# A minibinder on the strand edge of a DUF397 protein

A tryptophan at the very end of the target chain marked one side of the binding site, which also took in a helix, a strand edge and a phenylalanine-bearing loop. The target was a DUF397 domain-containing protein from Actinomycetes, and its partner was a 77-residue minibinder.

Target sequence: MDTRSGLTRLTNTGDGGGSGECNQNDCPNVYRTERGTFVIQGAVSGAFAPPGGEGLVEIPESVLREAVRALGW

Starting binder: NRVEIEEARVRAPDGVYRQVRATVRVNGRRYRLAVELLESPEPDRPVLFRAPLVVAEEDALVLTEVMKRMIRRLLAQ

Backbone model:
Amino acid sequence: MDTRSGLTRLTNTGDGGGSGECNQNDCPNVYRTERGTFVIQGAVSGAFAPPGGEGLVEIPESVLREAVRALGW
Amino acid sequence: NRVEIEEARVRAPDGVYRQVRATVRVNGRRYRLAVELLESPEPDRPVLFRAPLVVAEEDALVLTEVMKRMIRRLLAQ
């Protein structure tokens, strides 16, 4: 697992990853923090403008489902 | 703590999203969260997360638990 800065990466952990598909640090990912919160790495979405004071982040459904499986949700 | 979770459909320029949204009242603060899945026949549909840019540290785990519930509802549909 990638352990940078106290984060545990939950996604893109495949052993037979596709060549040229994605660099683990450059892909949409979900991480768990040491305190039990989660970090979502994804594109800032331009699908619509979020209200002030909010962020809008996009990841693929497959990445989200991979994280859900790793967490036992 | 008071948590209200509801489901809706939201129209955006790229299509209709299935949305789960929540209002969370905790420690005298109110937060709004949403998670949305594009209703698309294409593989690997986008999921959008909407969240406050500022969250008090003591509220973070409460919001994390609410987001878990929202994600479970979104994916069960």
């Amino acid at each position: 697992m990638d352990t940078r800065s106290g984060l545990t990466r939950l996604t893109n952990t495949g052993d037979g990853g596709g060549s040229g598909e994605c660099n683990q640090n450059d892909c949409p990912n979900v991480y768990r923090t040491e305190r039990g919160t989660f970090v979502i790495q994804g594109a800032v979405s331009g699908a619509f403008a979020p209200p002030g004071g909010e962020g809008l982040v996009e990841i693929p459904e497959s990445v989200l489902r991979e994280a859900v499986r790793a967490l036992g949700w | 703590n008071r948590v209200e979770i509801e489901e809706a459909r939201v129209r955006a320029p790229d299509g209709v999203y299935r949305q789960v949204r929540a209002t969370v009242r905790v420690n005298g603060r109110r937060y709004r969260l949403a998670v949305e899945l594009l209703e698309s026949p294409e593989p690997d549909r986008p999921v959008l997360f909407r969240a406050p840019l500022v969250v008090a540290e003591e509220d973070a785990l409460v919001l994390t638990e609410v987001m878990k519930r929202m994600i479970r509802r979104l994916l069960a549909q």

All structures and binding outcomes here were computed, and none was measured at the bench. A script chose the replacements, and each mutant was built from and compared with the reference, the best design up to that point.

At the start, the binder's fourth strand paired its backbone with target Gly55, Val57 and Ile59. The binder's helix lay against target Phe38, Leu64 and Trp73.

## The paired strand and its flanks

The mutant p.Leu48Ile/p.Thr64Arg was predicted to bind more weakly than the starting design. Binder Leu48, in the fourth strand, had rested on target Phe48 and Glu58, and binder Thr64, in the helix, on target Phe38. The mutant could not be placed reliably on the target, so its contacts offered no explanation, and neither replacement could be singled out.

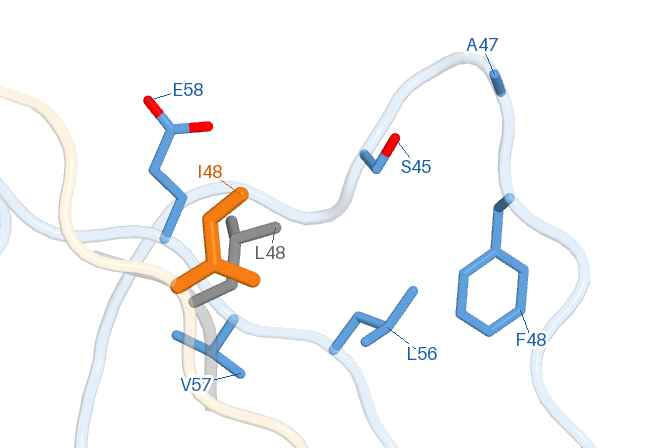
The p.Leu48Ile replacement, with the old side chain gray, the new one orange, and target residues including Phe48, Leu56 and Glu58 blue. The close-ups each come from a single predicted structure, whose polar contacts are dashed; the discussion ignores those that don't recur across predictions.

With p.Ala12Leu/p.Asp14Val, predicted binding was essentially unchanged. Leucine in the binder's first strand met target Phe48 as alanine had, and binder loop position 14 made no lasting contact before or after. The starting design remained the reference.

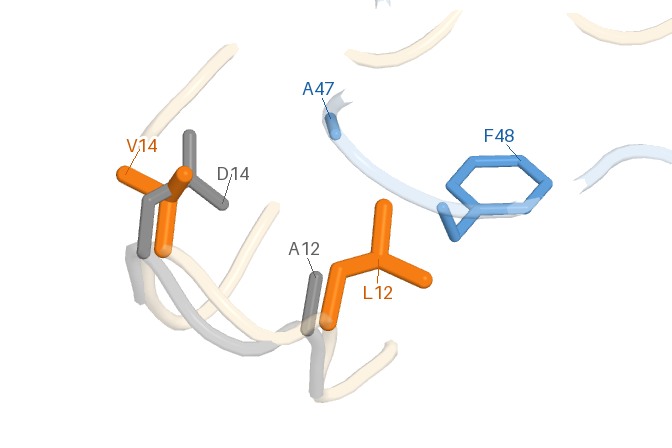
The p.Ala12Leu/p.Asp14Val replacements with target Ala47 and Phe48.

By the score, p.Ala8Val was about level with the reference and was not kept. Neither side chain at this first-strand position engaged the target steadily, which probably explained the indifference.

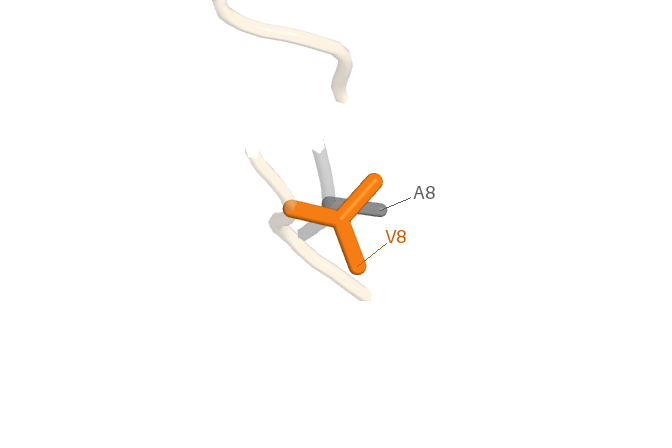
The p.Ala8Val replacement, with no target residue near enough to draw.

The pair p.Pro46Leu/p.Phe49Met, both in the fourth strand, was inferior by the score. Proline had sat against target Glu58, which leucine only grazed. Phenylalanine had reached target Ile40, Ile59 and Leu64; methionine lost Leu64 but kept the backbone hydrogen bond to target Val57. Looser packing or the loss of proline's rigidity might have been responsible.

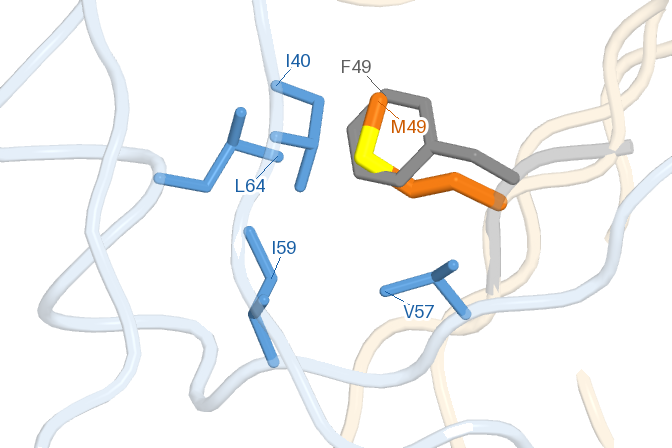
The p.Phe49Met replacement among target Ile40, Val57, Ile59 and Leu64.

On its own, p.Phe49Leu made no clear difference to predicted binding and was set aside. Leucine preserved the backbone bond to target Val57 and contact with Ile59, while giving up Ile40 and Leu64. An aromatic ring therefore seemed dispensable, and the lost Leu64 contact alone was unlikely to explain the previous mutant.

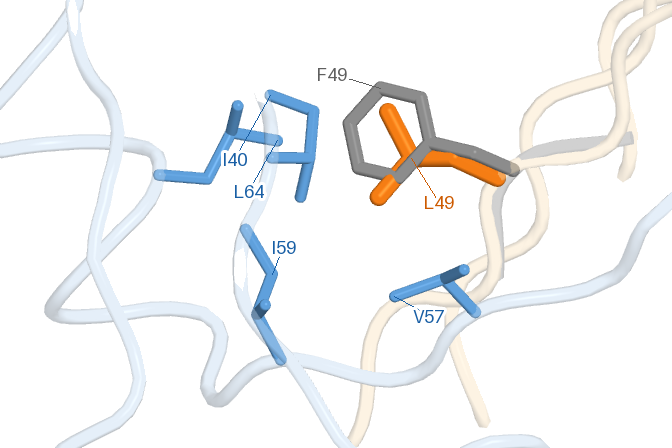
The p.Phe49Leu replacement facing target Ile40, Val57, Ile59 and Leu64.

The mutant p.Asp44Ala/p.Leu75Tyr roughly tied with the reference by the score and did not displace it. Alanine in the binder's loop gave up aspartate's hydrogen bonds to target Glu61 and Ser62. Tyrosine in the binder's helix kept leucine's contacts with target Leu64 and Arg65 and added a hydrogen bond to Glu61. Losses and gains may have cancelled.

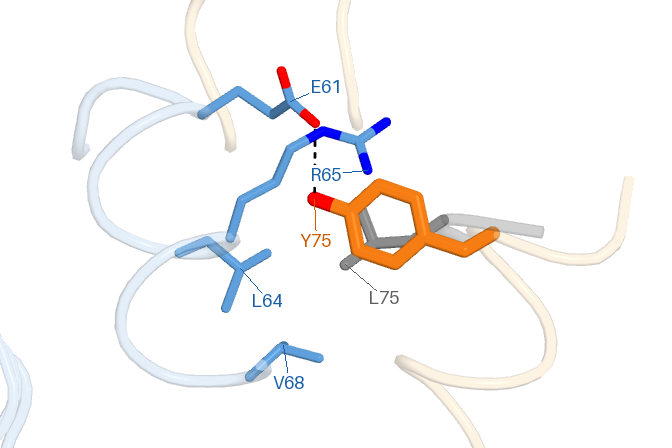
The p.Leu75Tyr replacement beside target Glu61, Leu64, Arg65 and Val68.

Predicted binding held steady with p.Leu48Val, so the reference stood. Valine touched target Leu56 and Glu58, where leucine had touched Phe48 and Glu58. This strand position apparently tolerated a smaller side chain branched close to the backbone.

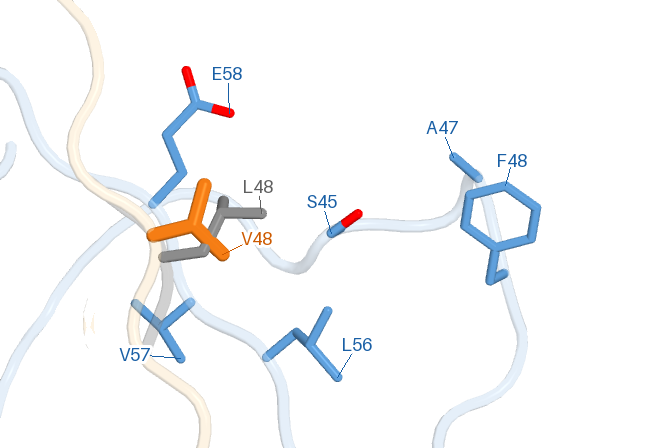
The p.Leu48Val replacement near target Phe48, Leu56 and Glu58.

For p.Ala12Leu/p.Ile71Tyr, the prediction was weaker binding. Binder Leu12 lost alanine's contact with target Phe48 and merely brushed Ala47. In the binder's helix, tyrosine extended isoleucine's contact with target Leu64 to Val68 and Trp73, while neighbouring binder Arg72 lost its hydrogen bond to the Trp73 backbone. Since Leu12 had been tolerated earlier, the bulky tyrosine was the likelier cause, though it was never tested alone.

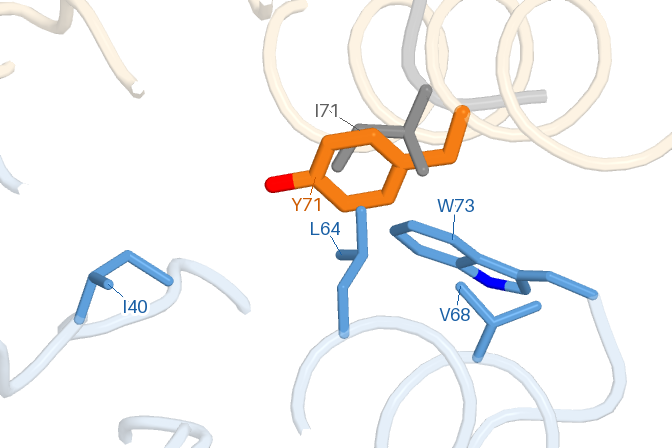
The p.Ile71Tyr replacement with target Ile40, Leu64, Val68 and Trp73.

## Around target Leu56, and the binder's periphery

The replacement p.Arg50Tyr was neutral by the score and was dropped. Both side chains at this fourth-strand position leaned on target Leu56, so exchanging a positive charge for a ring brought no new partner.

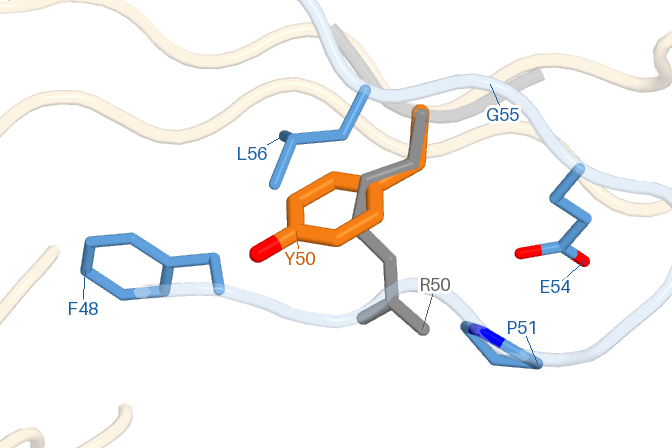
The p.Arg50Tyr replacement near target Phe48, Glu54 and Leu56.

The mutant p.Ser40Asp was predicted to bind about as tightly as the reference, which stayed in place. This binder loop position had no persistent target contact, with or without the negative charge.

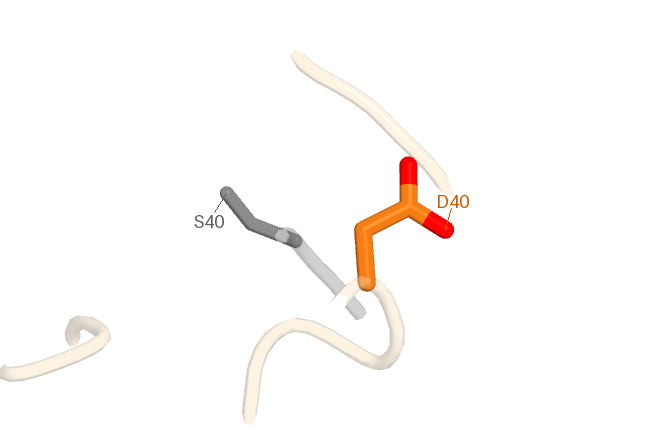
The p.Ser40Asp replacement, with no target residue within drawing range.

With p.Arg50Gln, the binder was predicted to bind more tightly, and this mutant became the reference. Glutamine kept the contact with target Leu56 and added a hydrogen bond to target Glu54. Its neutral amide apparently suited a spot where a hydrophobic residue lay beside an acidic one.

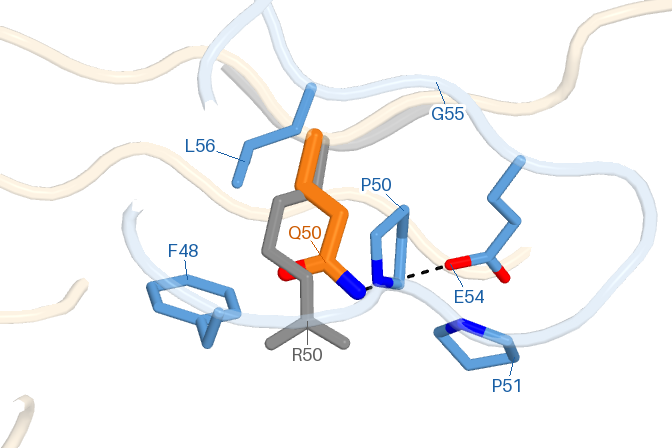
The p.Arg50Gln replacement alongside target Phe48, Glu54 and Leu56.

Next, p.Gln50Leu/p.Glu57Pro proved inferior by the score. Leucine lay against target Phe48 and Leu56 but could not hydrogen-bond to Glu54. In the binder's helix, Glu57 had formed a salt bridge and a backbone hydrogen bond with target Arg35, and proline kept neither. Either polar loss could have mattered, as could proline's restricted backbone.

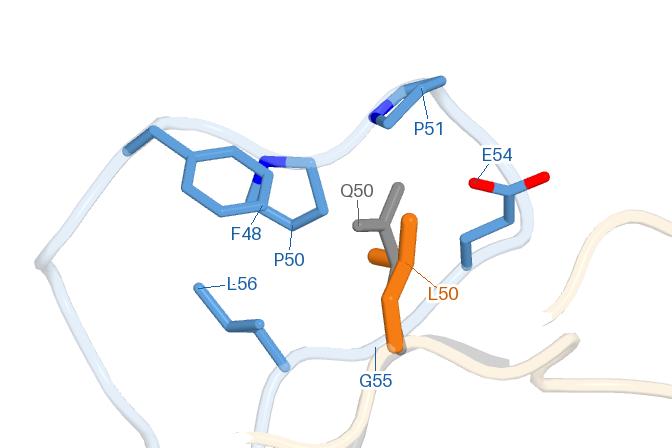
The p.Gln50Leu replacement with target Phe48, Glu54 and Leu56.

## The loop at target Ala47 and Phe48

The combination p.Glu36Tyr/p.Val54Glu was superior by the score, and both replacements were carried forward. In the binder's third strand, glutamate had only skimmed target Phe48 and Leu56, whereas tyrosine settled against Phe48. Binder loop position 54 had no steady partner either way. Covering the phenylalanine was a plausible source of the gain, but the two replacements were not separated.

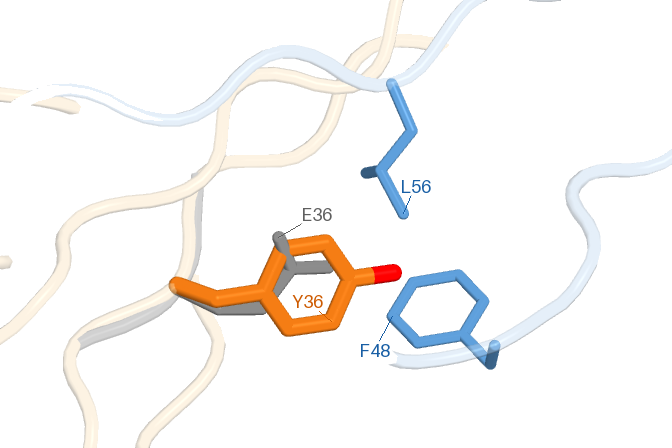
The p.Glu36Tyr replacement beside target Phe48 and Leu56.

The mutant p.Leu48Ile/p.Gln50Arg was predicted to bind far more weakly. Isoleucine added target Ser45 and Phe48 to leucine's contacts in this reference, Leu56 and Glu58. Arginine stayed on target Leu56 and made a salt bridge to Glu54 in place of glutamine's hydrogen bond. These contacts did not explain so large a drop. Still, arginine had already trailed glutamine, and both mutants carrying binder Ile48 had lost ground, so each may have contributed.

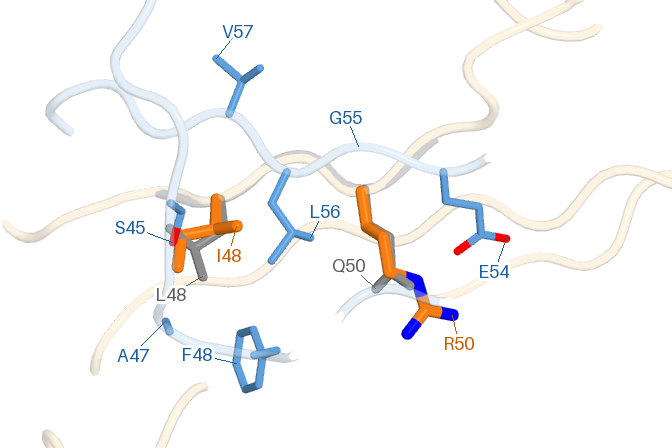
The p.Leu48Ile/p.Gln50Arg replacements among target Ser45, Phe48, Glu54 and Leu56.

For p.Pro13Lys/p.Tyr36Leu, tighter binding was predicted, making it the new reference. Proline in the binder's loop had scarcely reached target Ala47; lysine rested against it and formed a hydrogen bond between the two backbones. Proline lacks a backbone amide hydrogen, so removing it may have mattered more than adding a charge. Binder Ala12 also gained contact with Ala47, while Leu36 maintained tyrosine's contact with target Phe48. Neither replacement could be credited alone.

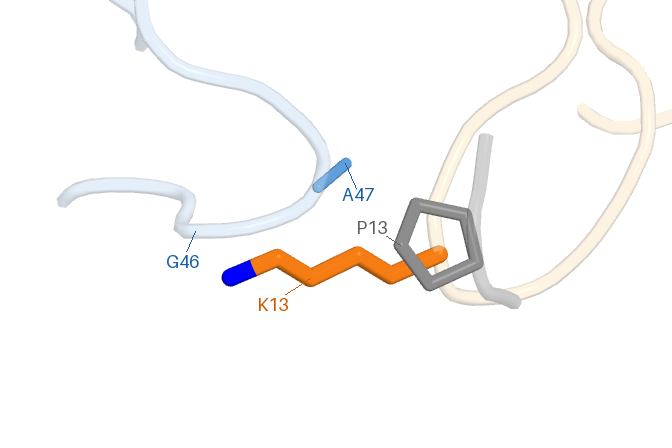
The p.Pro13Lys replacement next to target Gly46 and Ala47.

## The charged edges

The replacement p.Glu57Asp left predicted binding much the same and was not adopted. The shorter acid in the binder's helix still formed a salt bridge with target Arg35, suggesting that reach was not critical.

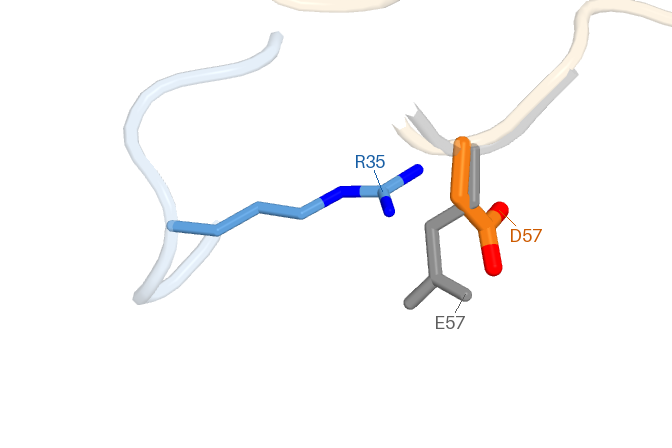
The p.Glu57Asp replacement opposite target Arg35.

The mutant p.Arg45Val was on a par with the reference by the score, and arginine was retained. Valine in this binder loop kept the backbone hydrogen bond to target Glu61 but lost the salt bridge to it. It also removed a positive charge near target Arg65, so relief from repulsion may have offset that loss.

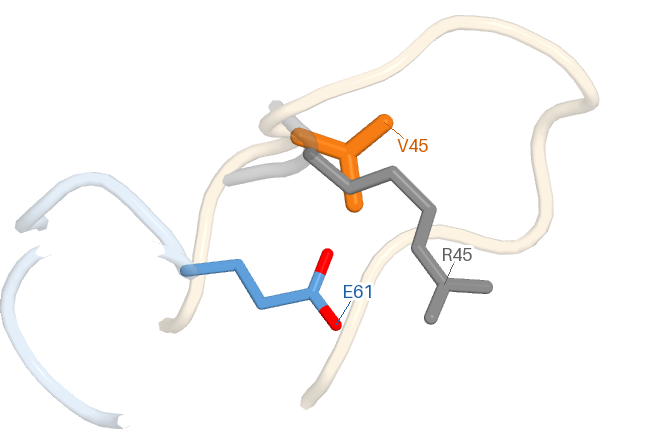
The p.Arg45Val replacement beside target Glu61.

## The whole interface

The best design carried p.Pro13Lys/p.Glu36Leu/p.Arg50Gln/p.Val54Glu relative to the start. It was predicted to bind far more tightly than the starting binder, with a confidently modelled interface.

Final binder: NRVEIEEARVRAKDGVYRQVRATVRVNGRRYRLAVLLLESPEPDRPVLFQAPLEVAEEDALVLTEVMKRMIRRLLAQ

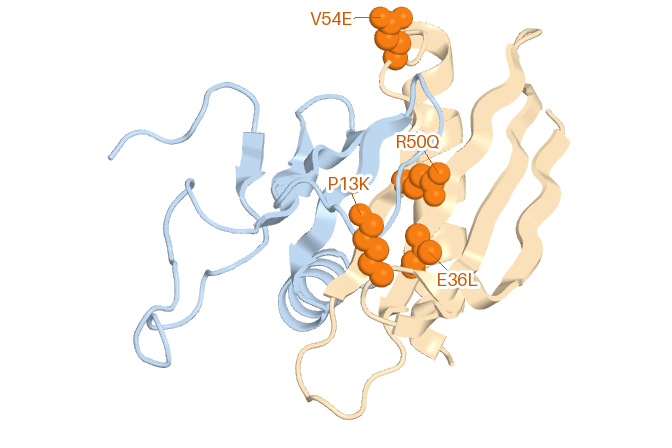
The final complex, with the target pale blue, the binder pale orange and the side chains that differed from the start as orange spheres.

The predictions favored a binder built on backbone pairing, with its Val47, Phe49 and Ala51 bonded to target Ile59, Val57 and Gly55. Hydrophobic side chains supported this pairing: leucine or valine at binder position 48, phenylalanine or leucine at 49, and binder Ile71 and Leu75 against target Leu64. The clearest single preference was glutamine at binder position 50, which reached both target Glu54 and Leu56. Paired replacements suggested leucine or tyrosine at binder position 36 to cover target Phe48, a residue at 13 whose backbone could bond to target Ala47, and an acid at 57 facing target Arg35.

The predictions argued against returning to arginine at binder position 50. They also cautioned against binder Ile48, Arg64, Leu46, Met49, Tyr71, Leu50 and Pro57, although each of these appeared only in a double mutant. Extra contacts alone did not ensure tighter predicted binding. The favored designs kept the strand pairing intact while engaging target Ala47, Phe48 and Glu54 beside it.